Interviewer: What surface does the binder cover?

Designer: It lies across strands, helices and loops of a polyketide cyclase from Pseudomonadota, on a largely hydrophobic patch with charged residues at its edges. The structures and binding outcomes we discuss all come from computation, with nothing measured.

Interviewer: The target sequence is: MSFMADDCVFEANAGPDVSGTVFRGRDEVRRGFMRAWQAFPDARWSDARHFISGDRGCSEWIFSGTGVDGKIIEVAGCDLFRFQGDKIAVKNSFRKHRS

The starting design, a 93-residue minibinder, is: SDDDDDDDDENKQLYKGLIHLALMALLYKYSRGLASVDEIHNELVSLFEEAFGKKDNIEEILKEMKYVKDKLSGGKISAEEFIDEMWDILIAQ

The two are predicted to dock like this:
Amino acid sequence: MSFMADDCVFEANAGPDVSGTVFRGRDEVRRGFMRAWQAFPDARWSDARHFISGDRGCSEWIFSGTGVDGKIIEVAGCDLFRFQGDKIAVKNSFRKHRS
Amino acid sequence: SDDDDDDDDENKQLYKGLIHLALMALLYKYSRGLASVDEIHNELVSLFEEAFGKKDNIEEILKEMKYVKDKLSGGKISAEEFIDEMWDILIAQ
């Protein structure tokens, strides 16, 4: 977690709030990151493309996995980053919803 | 399924997430002139070795990472392309 600011924020792709479930501080953010593998033990982010513009960054990818209930998911998504100093201050995640 | 093996797999998956963060943070530092090619490569190697140091094919993977670093140093790819290629190598593990 040394790459995250002490007061870092992770905004998950889903959750009850406008920004999804929000995790604050390194300990909560670490637990938030693990939720993907808890839901999809074979989670994979492939075909990634990355860019930086000023103090903002983006990671675009295809998320895939098989849920513990056998549900298969494959969707495009992205992470939006904001930097503070030489660390990540915010990671804001999005995924497509397939209906 | 239920013991230390499951916890070890979860810890390895956490390291995959940490490498994910490292790639973006190092790309940002490089883009700001705060880190050299060698410095970002060495950080990625260190993180990979910490997570996967006993993997049977580790030397092959380190050679792949070195090849990507050499392409960046030789001007054949951009820093973003370097991170894209490192992602493919590191996340596949």

How do they meet?

Designer: Binder helix 1 runs along the patch, helix 2 reaches the target's Phe3, and helix 4 sits by its His50. Every edit is in the binder, and each variant is compared with the parent, the best design so far.

Interviewer: Take leucine 21 to serine with isoleucine 83 to valine. Leu21 touches the target's Met4, Phe33 and Ile88, and Ile83 its His50.

Designer: Predicted binding is about unchanged, so neither is kept. Ser21 only grazes those neighbours, while Val83 still meets His50. New contacts, including a hydrogen bond from the binder's His20 to His50, may compensate.

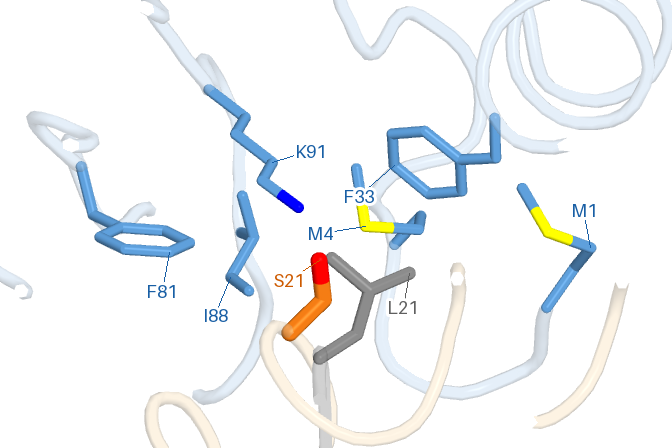
Leucine 21 to serine by the target's Met4, Phe33 and Ile88, with the old side chain gray, the new one orange and target residues blue. In every panel, a dashed line is a polar contact in that particular model; the description keeps to bonds found in a majority of the models.

Interviewer: What about methionine 24 to isoleucine? This helix 1 residue lies against the target's His50, Gly57 and Phe81.

Designer: That is predicted to strengthen binding, and the variant becomes the parent. Ile24 keeps His50 and Phe81 and reaches the target's Ile52. A stiffer, branched side chain probably suits this hydrophobic strand surface better than flexible methionine.

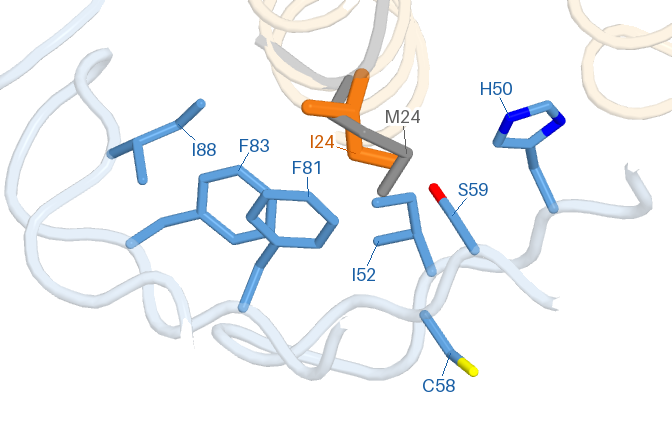
Methionine 24 to isoleucine, with the target's His50, Ile52 and Phe81.

Interviewer: And glutamate 10 to proline, where helix 1 just brushes the target's Met34?

Designer: The prediction hardly moves, and the parent stays. Pro10 has no lasting target contact. There is little to lose here, and proline is often tolerated near the start of a helix.

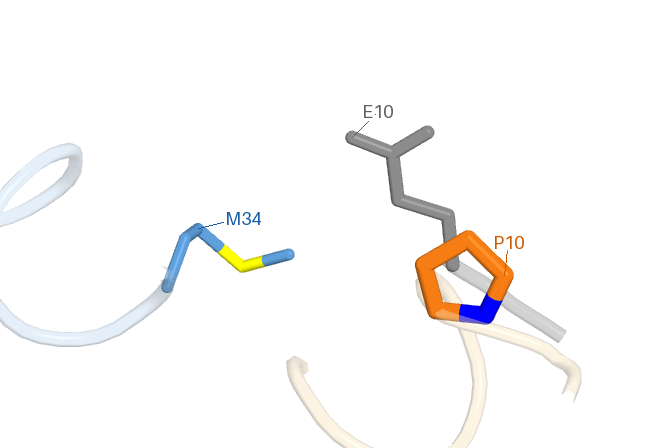
Glutamate 10 to proline, near the target's Met34.

Interviewer: Ala22 rests on the target's Phe3. What does alanine 22 to valine do?

Designer: It is predicted to weaken binding. Val22 still touches Phe3, but the binder's Leu26 and Leu47 lose that ring. The extra bulk may push it away from them.

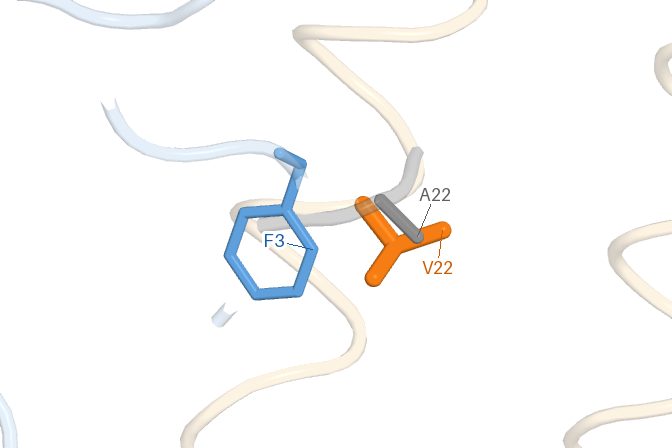
Alanine 22 to valine, beside the target's Phe3.

Interviewer: How about serine 31 to phenylalanine with aspartate 84 to asparagine? Ser31 grazes the target's Ile52. Asp84 touches its Arg49 and hydrogen-bonds to both backbone and side chain of its His50.

Designer: Together they are predicted to weaken binding. Phe31 lies against Ile52, which the binder's Ile24 loses, and Asn84 keeps only the backbone hydrogen bond. Losing a negative charge beside Arg49 could matter, but either edit may be responsible.

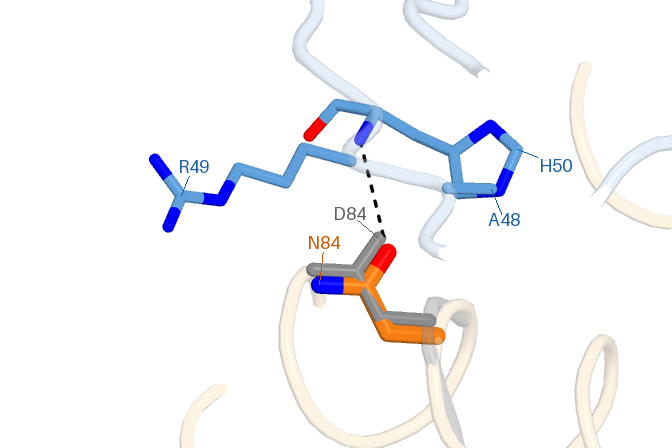
Aspartate 84 to asparagine, with the target's Arg49 and His50.

Interviewer: What of isoleucine 83 to methionine, in helix 4 against the target's His50?

Designer: The model expects weaker binding. Met83 keeps that contact, while the binder's Ile24 shifts from the target's Ile52 to its Phe83. The longer chain may disturb the neighbouring fit.

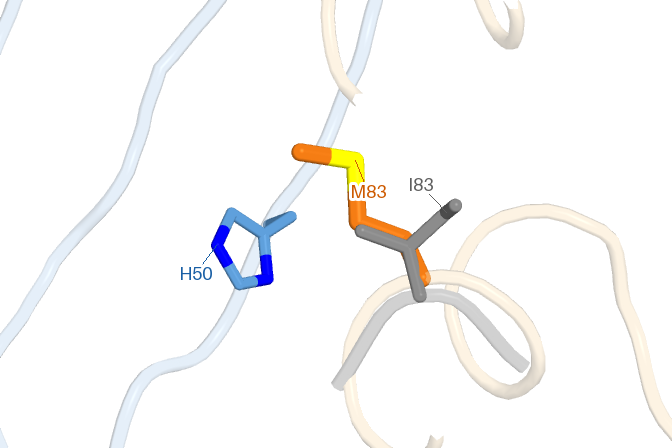
Isoleucine 83 to methionine, beside the target's His50.

Interviewer: Consider alanine 25 to phenylalanine with glutamate 43 to asparagine. Both touch the target's Phe3, and Ala25 also its Ile88.

Designer: This pair is predicted to weaken binding. Phe25 adds the target's Asp86 and Lys87, but the binder's Asn43, Leu26 and Leu47 all come off Phe3. Crowding is plausible, though the edits aren't separated.

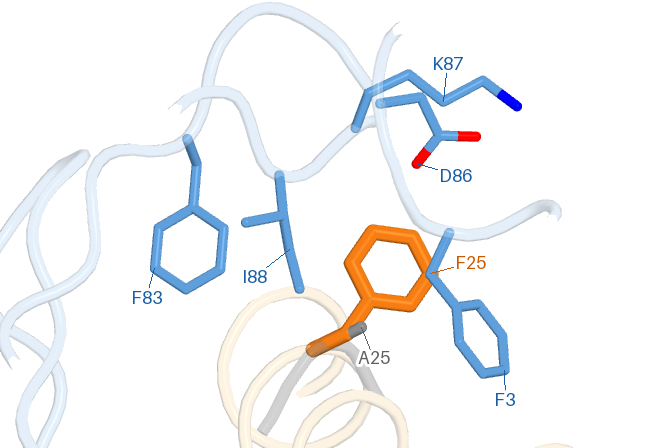
Alanine 25 to phenylalanine, among the target's Phe3, Asp86, Lys87 and Ile88.

Interviewer: Leu26 and Leu47 both lean on the target's Phe3. What about leucine 26 to asparagine with leucine 47 to phenylalanine?

Designer: Predicted binding stays roughly level, and neither is kept. Asn26 scarcely reaches Phe3, while Phe47 sits against it. The larger ring may make up for the lost leucine contact.

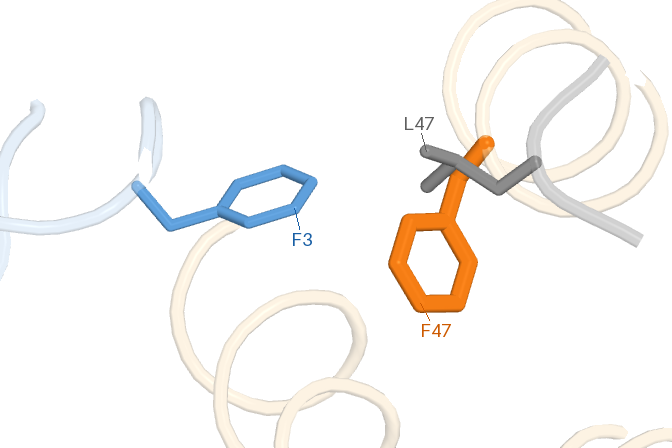
Leucine 47 to phenylalanine, beside the target's Phe3.

Interviewer: And isoleucine 83 to asparagine, again at the target's His50?

Designer: It is predicted to weaken binding greatly. Asn83 hydrogen-bonds to His50, but the binder's Asp84 and Trp87 lose their bonds to the target's backbone at His50 and Trp45. One new polar contact apparently cannot replace a hydrophobic support.

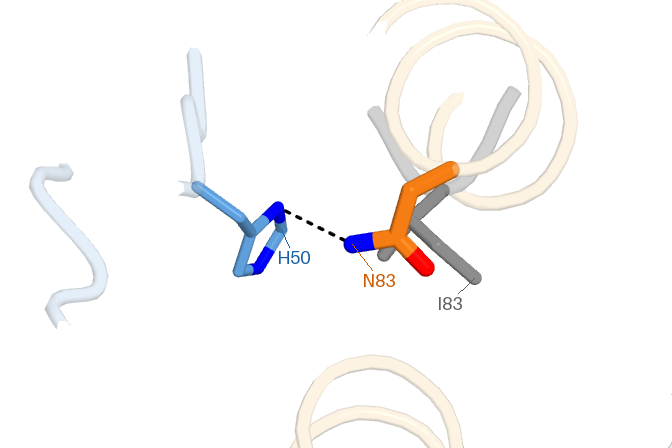
Isoleucine 83 to asparagine, next to the target's His50.

Interviewer: Take glutamine 13 to glutamate with isoleucine 24 to tyrosine. Gln13 touches the target's Trp37 and hydrogen-bonds to its Pro41 backbone. Ile24 meets its His50, Ile52 and Phe81.

Designer: Predicted binding is far weaker. The model cannot place this binder reliably, so there are no contacts to interpret. Tyrosine may be too large, or glutamate a poor partner for a backbone carbonyl.

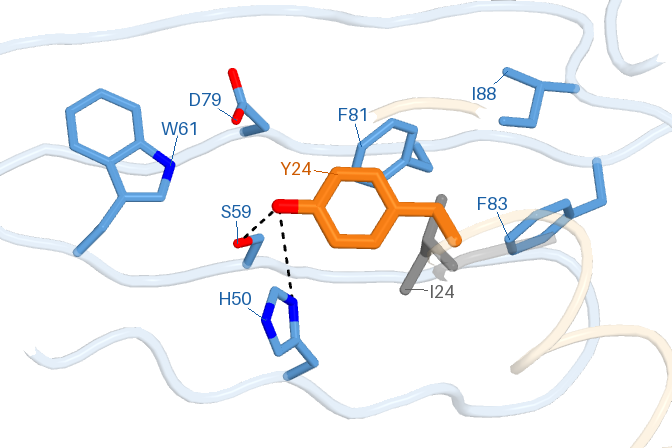
Isoleucine 24 to tyrosine, with the target's His50, Phe81 and Phe83.

Interviewer: What about arginine 32 to lysine? Arg32 has no stable contact with the target.

Designer: It makes little predicted difference and isn't kept. Lys32 forms a salt bridge with the target's Asp55, but such pairs at an interface edge often gain little, since water competes for both charges.

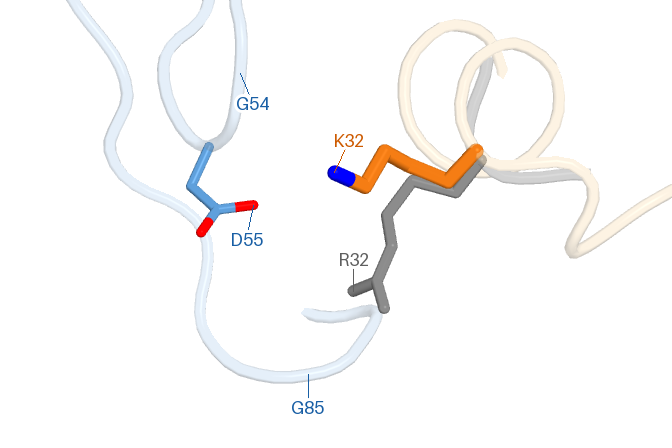
Arginine 32 to lysine, near the target's Asp55.

Interviewer: How does tyrosine 28 to tryptophan fare with leucine 34 to phenylalanine? Tyr28 covers the target's Ile52 and Phe83, and Leu34, in a loop, skims its Asp86.

Designer: They are predicted to weaken binding sharply. Trp28 adds the target's Gly54 and Asp55 and a hydrogen bond to its Gly85 backbone, while Phe34 holds no contact. Those contacts don't account for the drop.

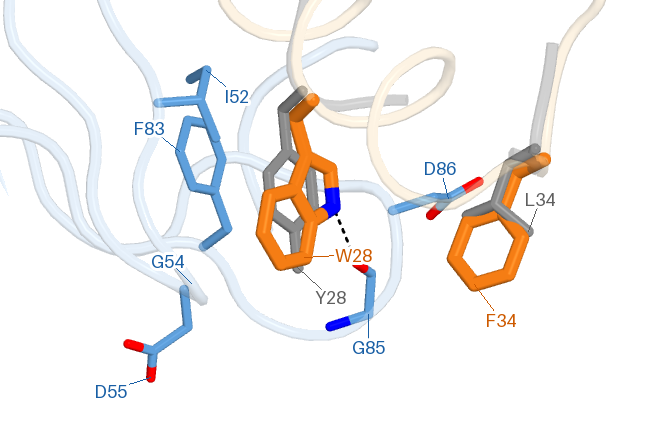
Tyrosine 28 to tryptophan and leucine 34 to phenylalanine, with the target's Ile52, Asp55, Phe83 and Asp86.

Interviewer: Consider glutamine 13 to arginine with glycine 17 to isoleucine. Gln13 meets the target's Trp37 and Pro41 backbone, and Gly17 hardly reaches Trp37.

Designer: This pair is predicted to strengthen binding, and both edits enter the parent. Arg13 keeps glutamine's contacts and adds the target's Met34. Ile17 nestles against its Phe33, Met34 and Trp37. Filling that hydrophobic gap and replacing a helix-destabilising glycine could both help, though neither edit is tested alone.

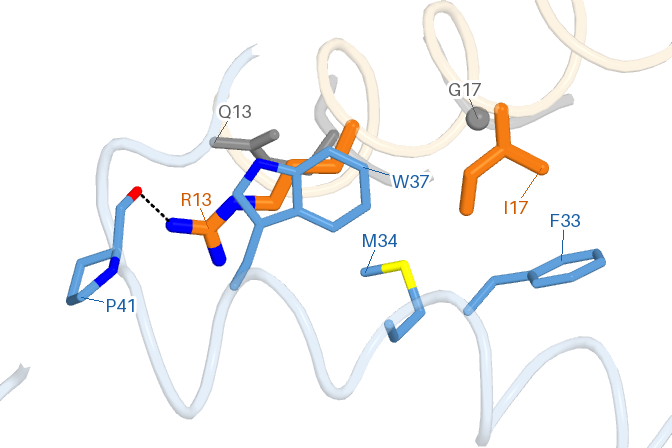
Glutamine 13 to arginine and glycine 17 to isoleucine, with the target's Phe33, Met34, Trp37 and Pro41.

Interviewer: What about alanine 22 to threonine with isoleucine 91 to glutamate? Ala22 touches the target's Phe3, and Ile91 in helix 4 brushes its Trp45.

Designer: Binding is expected to weaken. Glu91 gains hydrogen bonds with the target's Arg44 and Trp45, and Thr22 keeps Phe3, but the binder's Ala25 loses the target's Ile88. Threonine branches like valine, so crowding may recur, although Glu91 could also contribute.

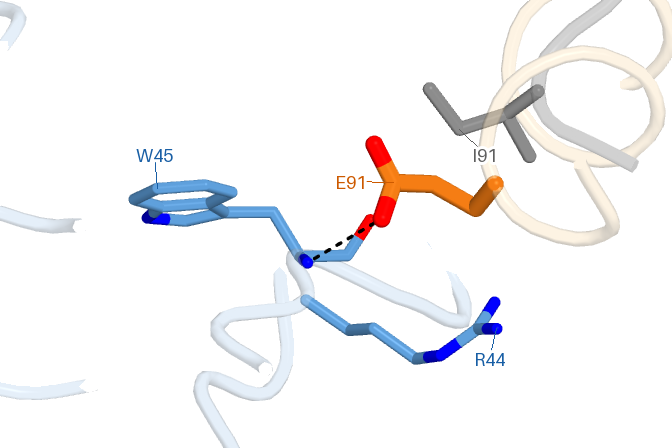
Isoleucine 91 to glutamate, by the target's Arg44 and Trp45.

Interviewer: And leucine 18 to tyrosine with isoleucine 24 to leucine? Leu18 grazes the target's Met1 and Phe3. In this parent, Ile24 touches its His50, Ile52, Gly57 and Phe81.

Designer: The combination is predicted to weaken binding. Tyr18 settles against Met1, while Leu24 loses Ile52 and Gly57. That suggests shape matters at position 24, but the tyrosine's share is unknown.

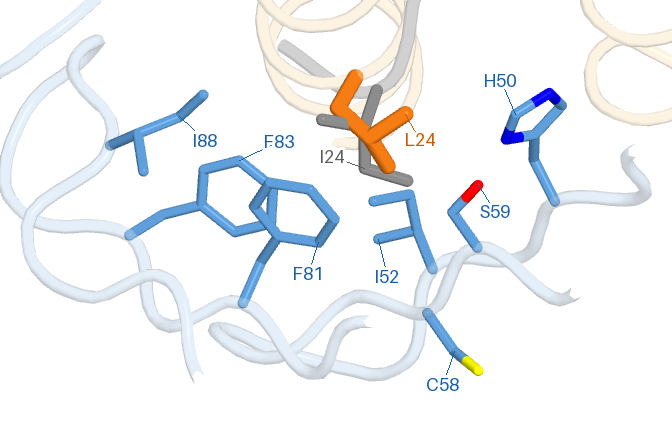
Isoleucine 24 to leucine, with the target's His50, Ile52 and Phe81.

Interviewer: Trp87 in helix 4 lies over the target's Trp45, Ala48 and His50. What does tryptophan 87 to alanine do?

Designer: Predicted binding is much the same, and the parent stays. Ala87 makes only glancing contact with Ala48 and His50. The large ring seems to contribute less than its contacts suggest.

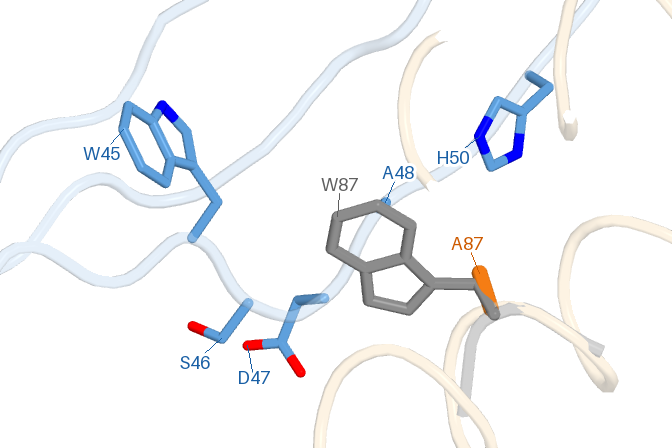
Tryptophan 87 to alanine, with the target's Trp45, Ala48 and His50.

Interviewer: What of glutamate 80 to asparagine, where helix 4 meets the target's Phe51?

Designer: That is predicted to weaken binding. Asn80 only skims Phe51 and His50, and the binder's Ser31 loses the target's Ile52. Asparagine may be too short, and it favors helices less than glutamate does.

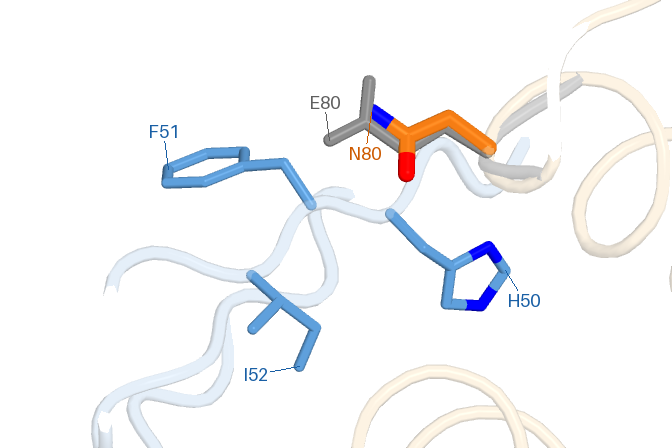
Glutamate 80 to asparagine, near the target's His50, Phe51 and Ile52.

Interviewer: Take leucine 26 to phenylalanine with isoleucine 83 to methionine. The old residues touch the target's Phe3 and His50, respectively.

Designer: Here the predicted weakening is large. Phe26 leaves Phe3, Met83 keeps His50, and the binder's Ile24 again loses the target's Ile52. Methionine alone was unfavorable in an earlier parent, so phenylalanine may add to that cost.

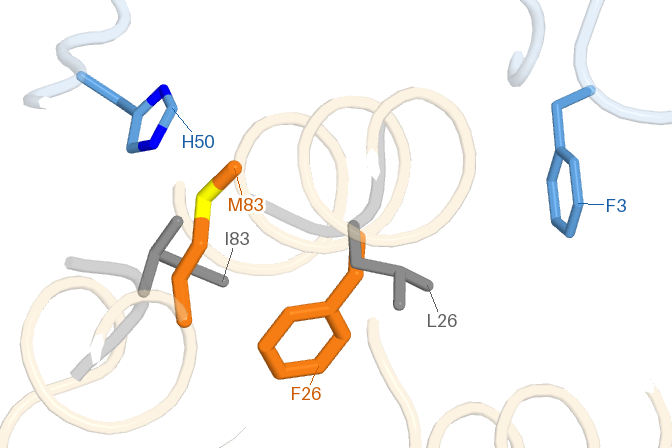
Leucine 26 to phenylalanine and isoleucine 83 to methionine, with the target's Phe3 and His50.

Interviewer: And tyrosine 28 to arginine? Tyr28 now touches the target's Ile52, Asp55 and Phe83.

Designer: The edit is predicted to weaken binding. Arg28 keeps Ile52 and Phe83 and hydrogen-bonds to the target's Gly54 backbone, but the binder's Ala25 and Leu27 lose the target's Ile88 and His50, respectively. Tyrosine's ring probably fits this hydrophobic spot better than a flexible, charged chain.

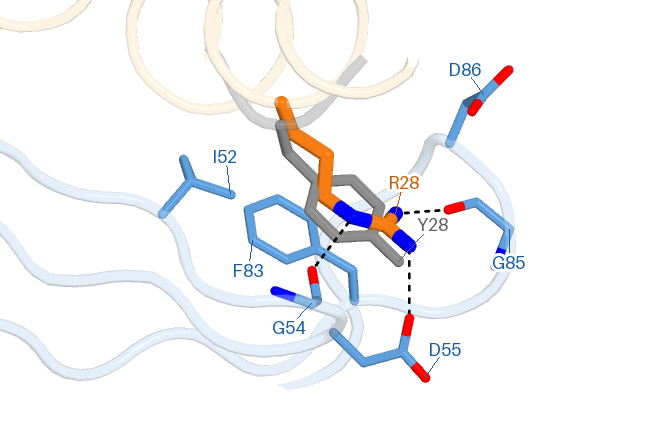
Tyrosine 28 to arginine, among the target's Ile52, Gly54, Asp55 and Phe83.

Interviewer: Which design is best overall?

Designer: The one carrying methionine 24 to isoleucine, glutamine 13 to arginine and glycine 17 to isoleucine. It is predicted to bind far more strongly than the start, with a confidently modelled interface.

Its sequence is: SDDDDDDDDENKRLYKILIHLALIALLYKYSRGLASVDEIHNELVSLFEEAFGKKDNIEEILKEMKYVKDKLSGGKISAEEFIDEMWDILIAQ

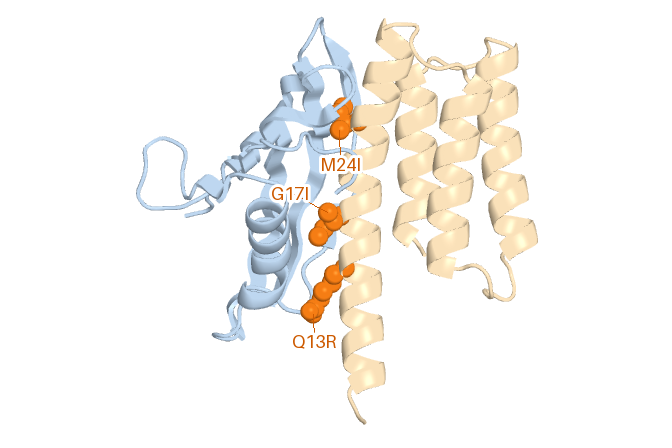
The whole final complex, with the target pale blue, the binder pale orange and side chains that differ from the start as orange spheres.

Interviewer: What does this target want from a binder?

Designer: The predictions favor closely fitted hydrophobic side chains along helix 1: isoleucine at 24 against the target's His50, Ile52 and Phe81, and isoleucine at 17, paired with Arg13, against its Met34 and Trp37. They favor tyrosine at 28 and small residues at 22 and probably 25, beside the target's Phe3. In helix 4 they favor Glu80, a branched hydrophobic residue at 83, and probably Asp84 for its hydrogen bonds to the target's His50. Binder positions 10, 32 and 87 look more forgiving.

They argue against crowding the target's Phe3, against asparagine or methionine at binder position 83, and, less certainly, against larger rings at 24, 26 and 28. An added hydrogen bond or salt bridge is no guarantee of stronger predicted binding, especially when neighbouring contacts are lost.